# Mutating a nanobody against a TetR/AcrR family regulator

The target was a TetR/AcrR family transcriptional regulator from a Solirubrobacterales bacterium, and the binder was a nanobody. All structures and binding effects described here came from computation, and none was measured in an experiment.

Target sequence: MFMESTEVQNRRRPGARKDPEADRLILETTHRLLREQGYDRLTMDAVAREAGVARTTVYRRYKDKADLVSAAIETLRAPVKRSATGDARRDLIAHLESVRRNYGISLAGTLLMEEPYNPRLLELFRERMVAPQRRIVAETIQEGVERGQIRPDVNVERVLDLLLGAFFAAVFASGRPGPDWPEAIIDALWPALAAREARRR

Starting nanobody: QVQLQESGGGLVQPGGSLRLSCAASGSIFSIYWVGWYRQPPGKQREWVATIFKSGKIKYADSVKGRFAISRDNAKNTVYLQMNDLKPEDTAVYYCNALHGTRMSWGQGTQVTVSS

Co-folded model of the target and the binder:
Amino acid sequence: MFMESTEVQNRRRPGARKDPEADRLILETTHRLLREQGYDRLTMDAVAREAGVARTTVYRRYKDKADLVSAAIETLRAPVKRSATGDARRDLIAHLESVRRNYGISLAGTLLMEEPYNPRLLELFRERMVAPQRRIVAETIQEGVERGQIRPDVNVERVLDLLLGAFFAAVFASGRPGPDWPEAIIDALWPALAAREARRR
Amino acid sequence: QVQLQESGGGLVQPGGSLRLSCAASGSIFSIYWVGWYRQPPGKQREWVATIFKSGKIKYADSVKGRFAISRDNAKNTVYLQMNDLKPEDTAVYYCNALHGTRMSWGQGTQVTVSS
Repeated sequence: MFMESTEVQNRRRPGARKDPEADRLILETTHRLLREQGYDRLTMDAVAREAGVARTTVYRRYKDKADLVSAAIETLRAPVKRSATGDARRDLIAHLESVRRNYGISLAGTLLMEEPYNPRLLELFRERMVAPQRRIVAETIQEGVERGQIRPDVNVERVLDLLLGAFFAAVFASGRPGPDWPEAIIDALWPALAAREARRR
Repeated sequence: QVQLQESGGGLVQPGGSLRLSCAASGSIFSIYWVGWYRQPPGKQREWVATIFKSGKIKYADSVKGRFAISRDNAKNTVYLQMNDLKPEDTAVYYCNALHGTRMSWGQGTQVTVSS
């Protein structure tokens, strides 16, 4: 009995290299289990079971639990797409709007709590989420300096720290900031950033 | 990671010239700018000149027309040609580079202008 030839002809060829539905289910399930159970209790086997996929599907895609969690984190961050109006002030406001709306607060807190137990996880988070977003802002600042909008003696690293720090400060003080927050933060910071010619009176 | 090393400082008479070098090593492919700064004795560090990846150049008003910044991309080195030096140009001169999200600083080189 050689059903393989007939079965092959009757089968619809699924997305052979990837099943996008499986990817989505794996990462959504990972996020849910992480929030409900925490990092320590999360297992790749539990993710596979809860997502309804084969274990091999998960292990083929992700090296270990830290890699899986890092990938889930990436689905929650703001798109790594730079606002490029040519006005640095406006572009910085747009970046903060993206952070305000999309930054995964509870998951970031969970990862910081895990640092003593899984330093590799925090390094993956820095590489996959933090560094790309900082790079977008650094590019905006650099172009603002080049265009004469931002002072040439700006300390870029400190500005990057202040922008992310402002988000967490708002979260700790009163929760996820509202729609007026991005402009309010940039208004407060802009006198320290603006080139002398670009300042408003 | 990017490392920067300044050289070319020294003692010079007013009206003299010096050329400073800032050699970059490490992960240098995506340097967005290299800048020169100086810290005069007892004063805050101040910006002098910047060369951007695009080749655009900016100078502080105090050095315009006397200083010239240039870059040799093959050697990953930025130069600051300082002409018509004055006693107020006396300072420790630093280069810095913006690379990715990091700012790297050199250790500094002393320039002293005195009669």

The site ran along a target helix from Arg134 to Glu146, through a loop from Pro152 to Asn155, and into a second helix bearing Val156, Glu157 and Leu160. Numbering is sequential along each chain rather than by an antibody scheme, so residues numbered above 115 always belong to the target. Every mutation was in the nanobody, and each mutant was made from and compared with the best design so far.

## F52N, S54G and K56R

Predicted binding was reduced by F52N, S54G and K56R together. In CDR2, Phe52 had rested against the target's Val145 and Glu146, while Ser54 hydrogen-bonded to Glu146 and Lys56 to its backbone. None of the replacements kept a steady contact, and the nanobody sat differently, suggesting that this loop helped position it.

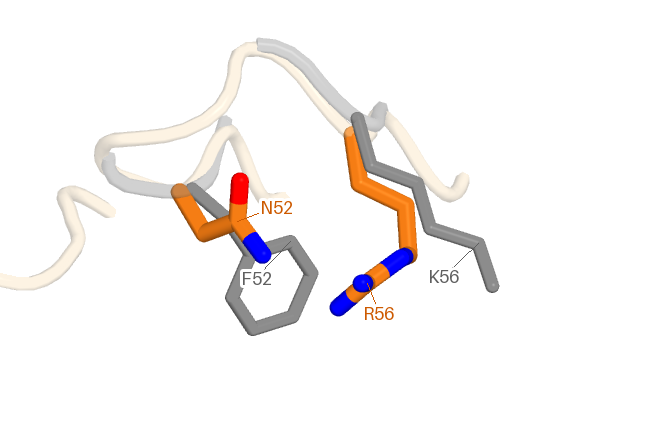
F52N and K56R with the old binder superposed on the new pose, old side chains gray and new ones orange, and no target residues (otherwise blue) near enough to draw. Each close-up shows one of several predicted models, with close polar atoms joined by dashes; the description keeps to bonds found in a majority of the models.

## T101V

T101V, in CDR3, was expected to hurt binding. Valine touched the same target residues as threonine: Arg134, Arg135 and Leu160. The contacts therefore left the loss unexplained, though a hydroxyl may suit the arginine-rich surroundings better than a methyl.

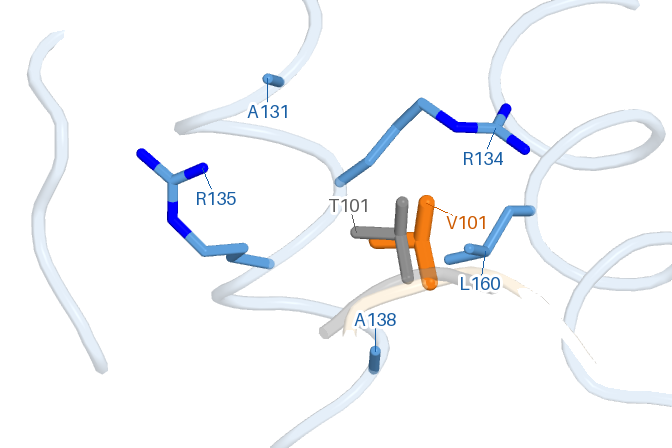
T101V beside the target's Arg134, Arg135 and Leu160.

## F52P, L98K and M103T

Combining F52P, L98K and M103T reduced predicted binding sharply, leaving no reliable pose. Besides removing the CDR2 ring, it replaced Leu98 and Met103, the CDR3 residues lying against the target's Val156. Lysine's charge would plausibly fit poorly by that valine, but no mutation could be blamed individually.

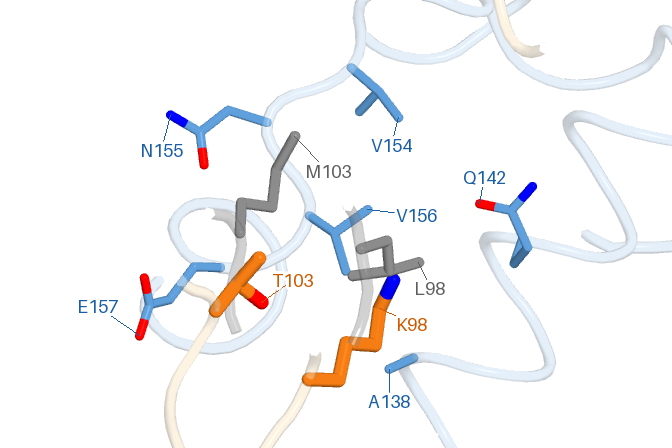
L98K and M103T near the target's Val154, Asn155, Val156 and Glu157.

## T101N

With T101N, predicted binding was greatly reduced, and the nanobody could not be placed with confidence. Valine had kept threonine's branched shape without its polarity, whereas asparagine kept polarity without the shape. The spot by the target's Arg134, Arg135 and Leu160 seemed to favor both properties.

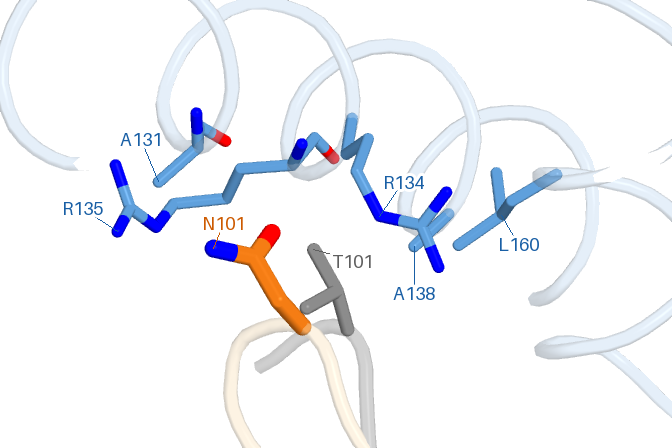
T101N superposed on the earlier design's pose, near the target's Arg134, Arg135 and Leu160.

## S30N

S30N improved predicted binding and was carried forward. Neither serine nor asparagine at this CDR1 position touched the target steadily, so any benefit was presumably indirect, perhaps through the loop's shape.

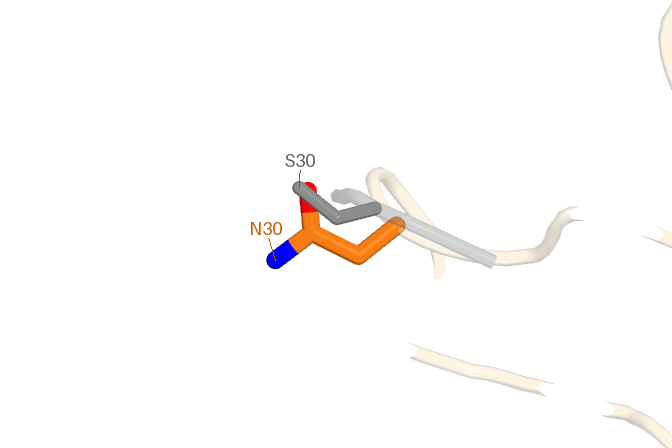
S30N, with no target residue near enough to draw.

## Y32R and S54T

The pair Y32R and S54T was expected to hurt binding. Tyr32 in CDR1 had lain against the target's Glu139 and Gln142. Arginine kept both, reached Ala138 and hydrogen-bonded to Gln142, while Thr54 preserved the bond to Glu146. Elsewhere, the nanobody's Met103 lost touch with Glu157. An added hydrogen bond need not pay, since polar groups must shed water to form it.

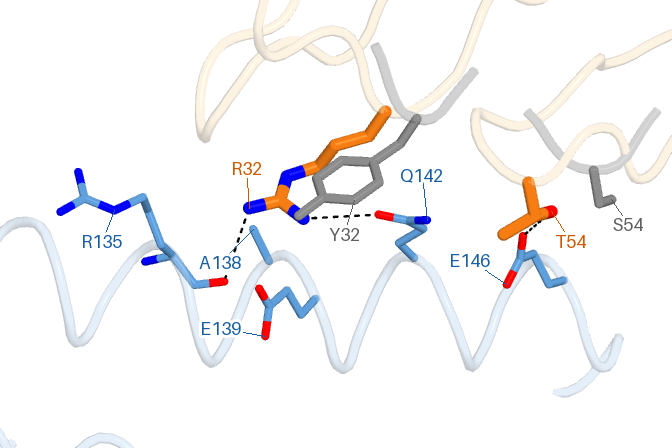
Y32R and S54T with the target's Ala138, Glu139, Gln142 and Glu146.

## Y32L and M103Q

Y32L with M103Q improved predicted binding, and both were kept. The smaller Leu32 still covered the target's Glu139 and Gln142. Gln103 gave up methionine's packing against Asn155 and Glu157, but retained the Val156 contact and its own backbone bond to Glu157. Its amide also hydrogen-bonded to the Val156 backbone, a plausible source of the gain, although neither mutation was tested alone. The nanobody's Phe52 now reached Gln142, and Arg102 nestled against Glu157.

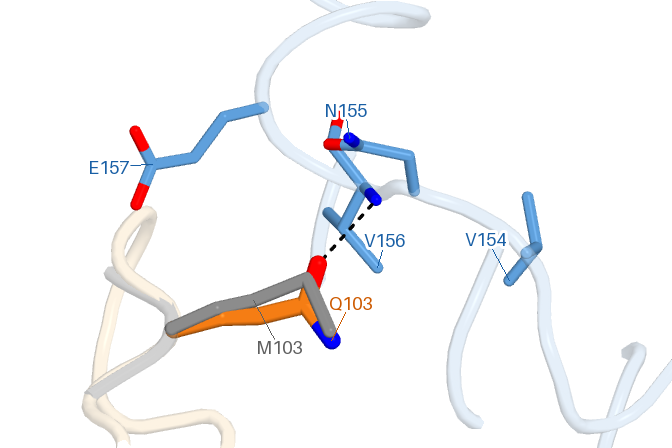
M103Q beside the target's Asn155, Val156 and Glu157.

## V34M, K58L and H99D

Predicted binding improved when V34M, K58L and H99D were made together, and all three stayed. Only position 58, in CDR2, touched the target steadily. Lysine had leaned on Glu146, whereas leucine met Val145, a natural hydrophobic partner. Elsewhere in the nanobody, Phe29 gained contact with Arg135, Tyr37 lost its hydrogen bond to the Pro152 backbone, and Arg102 lost its packing against Glu157 while keeping their salt bridge. Met34 and Asp99 could have contributed indirectly.

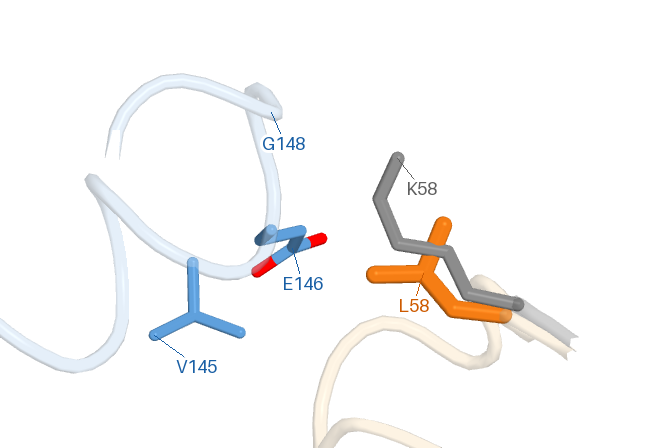
K58L beside the target's Val145 and Glu146.

## F52I, L58N and G100N

The mutant carrying F52I, L58N and G100N had much reduced predicted binding. Ile52 held none of the ring's contacts with the target's Gln142, Val145 and Glu146, and Asn58 left Val145 for Glu146. Position 100 in CDR3 only grazed the target, before and after. The pose shifted, taking the nanobody's Leu32 from Glu139 and Gln142 to Arg135. Losing hydrophobic cover over Val145 was one possible cause.

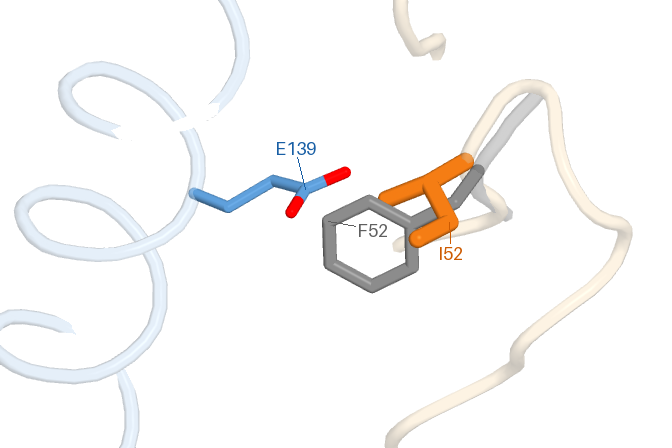
F52I with the old binder superposed on the new pose, and the target's Glu139.

## L32I

L32I was expected to hurt binding badly. Isoleucine kept the target's Gln142 but lost Glu139. The nanobody's Phe29 and Leu58 also lost their contacts, and the Arg102 salt bridge broke, despite small gains along the target loop. Because these side chains are isomers, branching next to the backbone probably mattered more than hydrophobicity.

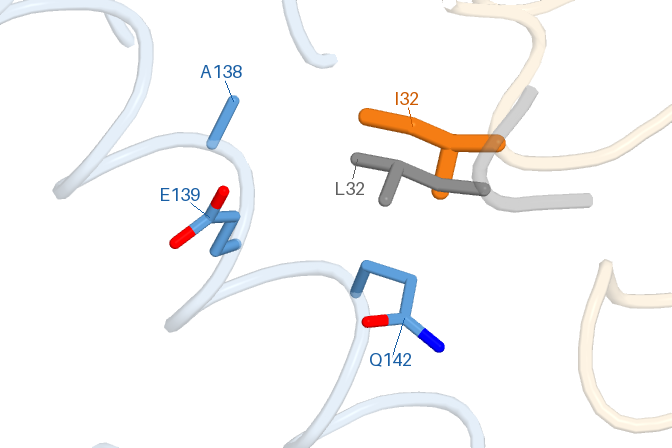
L32I near the target's Ala138, Glu139 and Gln142.

## K56L

K56L caused a large reduction in predicted binding. Leucine still touched the target's Glu146 but could not reproduce lysine's hydrogen bond to its backbone, and the nanobody's Phe29 and Leu58 came away from their partners. Lysine's amine, which also complements this acidic helix end, appeared to be the valuable part.

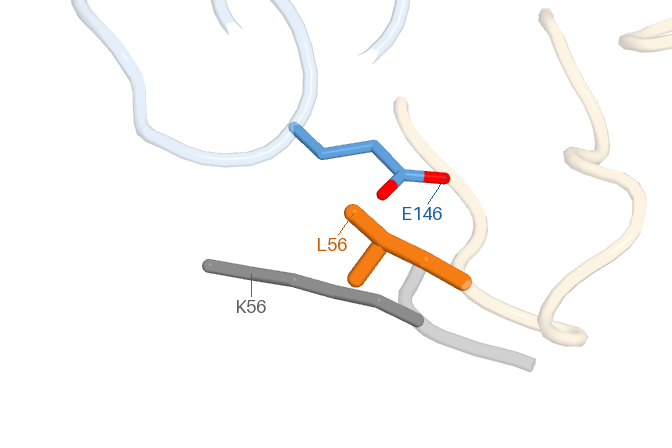
K56L next to the target's Glu146.

## G100P and R102W

Predicted binding was reduced with G100P and R102W. Glycine had merely brushed the target's Ala138, whereas Pro100 pressed against Arg135 and made a backbone-to-backbone hydrogen bond with it. Trp102 touched Arg134 and Glu157 but forfeited arginine's salt bridge. The nanobody's Phe29 left Arg135, Tyr37 left Asp153, and Leu58 moved from Val145 to Pro152. The new CDR3 contacts apparently could not offset these losses.

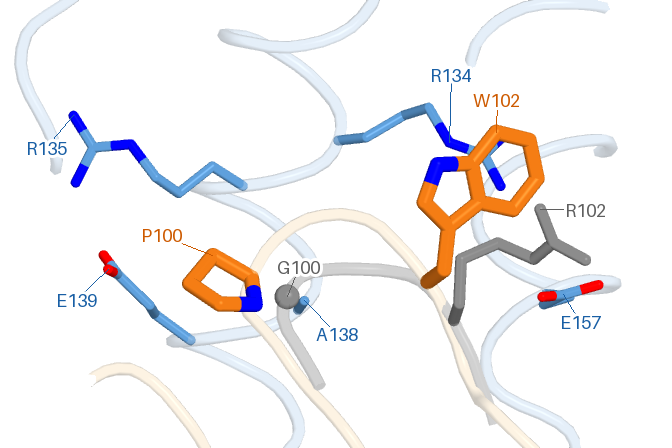
G100P and R102W with the target's Arg134, Arg135, Ala138 and Glu157.

## F52D

F52D was expected to hurt binding severely, and no trustworthy pose emerged. It swapped the ring spanning the target's Gln142, Val145 and Glu146 for a short acid, likely stripping cover from the valine and repelling the glutamate. Every replacement of Phe52 had lacked an aromatic ring, but only this one was tested alone.

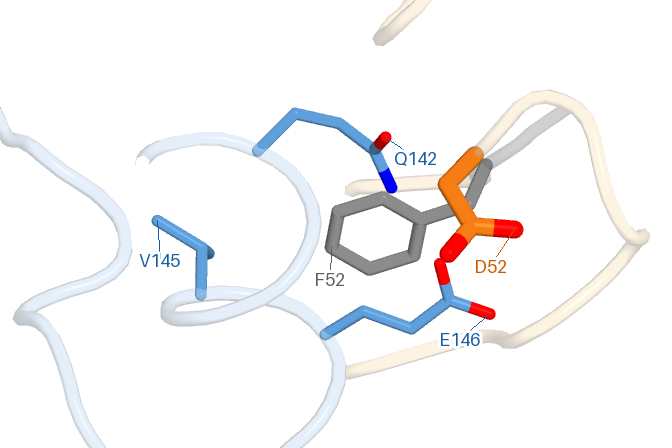
F52D superposed on the earlier design's pose, near the target's Gln142, Val145 and Glu146.

## F29Y, S54T and L98I

Together, F29Y, S54T and L98I reduced predicted binding. Each kept its target partner: Arg135, Glu146 and Val156, respectively. However, the nanobody's Gln103 lost both its packing and its hydrogen bond at Val156, perhaps because Ile98 altered the fit around that shared residue. S54T had now appeared in two unfavorable mutants, though never alone.

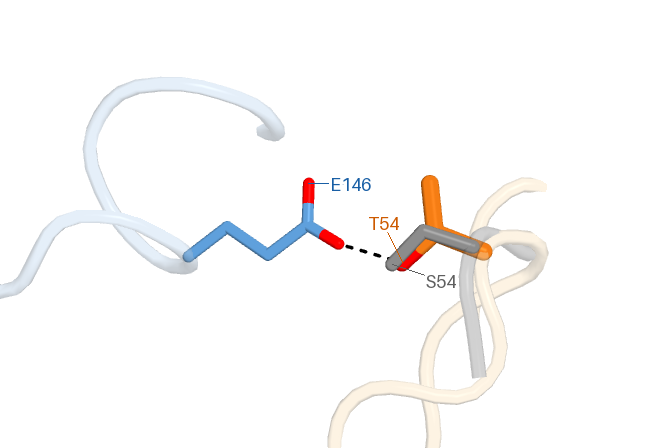
S54T beside the target's Glu146.

## F29E

F29E left predicted binding essentially unchanged and was not kept. Glutamate preserved phenylalanine's contact with the target's Arg135 and added a salt bridge to it, but the bridge between the nanobody's Arg102 and Glu157 disappeared. The gain and loss may have cancelled.

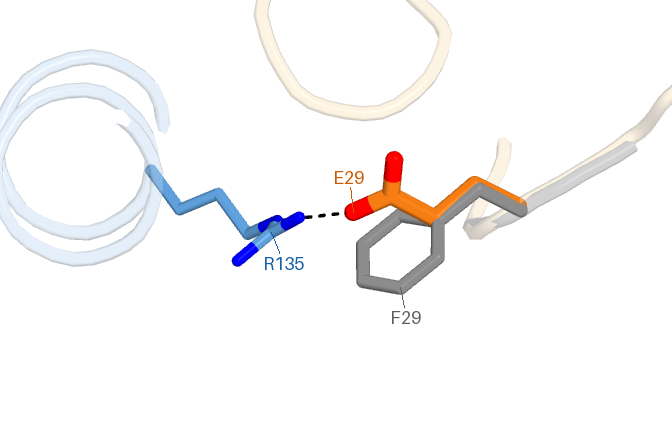
F29E beside the target's Arg135.

## What the predictions favor against this target

The best design overall carried S30N, Y32L, V34M, K58L, H99D and M103Q. Its predicted binding was much improved over the start, with a confidently modelled interface.

Final nanobody: QVQLQESGGGLVQPGGSLRLSCAASGSIFNILWMGWYRQPPGKQREWVATIFKSGKILYADSVKGRFAISRDNAKNTVYLQMNDLKPEDTAVYYCNALDGTRQSWGQGTQVTVSS

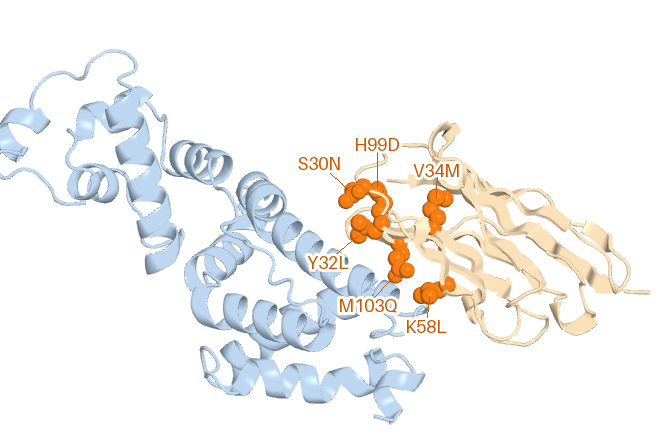
The final complex, with the target pale blue, the nanobody pale orange and side chains that differ from the start as orange spheres.

The predictions favored hydrophobic cover over the target's Val145 and Val156, supplied by the nanobody's Trp33, Phe52, Leu58 and Leu98, with framework Tyr37 and Trp47 against the intervening loop. Trp33, Tyr37 and Trp47 were never varied. Around this core, they favored polar partners: Ser54 and Lys56 for Glu146, Arg102 for Glu157, and Gln103 for the Val156 backbone. Shape mattered along the first helix, where leucine suited position 32 and the small, branched, polar threonine suited position 101. Position 29 tolerated either phenylalanine or glutamate against Arg135.

The clearest things to avoid, by these predictions, were an acid in place of Phe52, loss of the Lys56 amine, isoleucine at 32, and asparagine or valine at 101. Added contacts were not enough when established ones were lost elsewhere.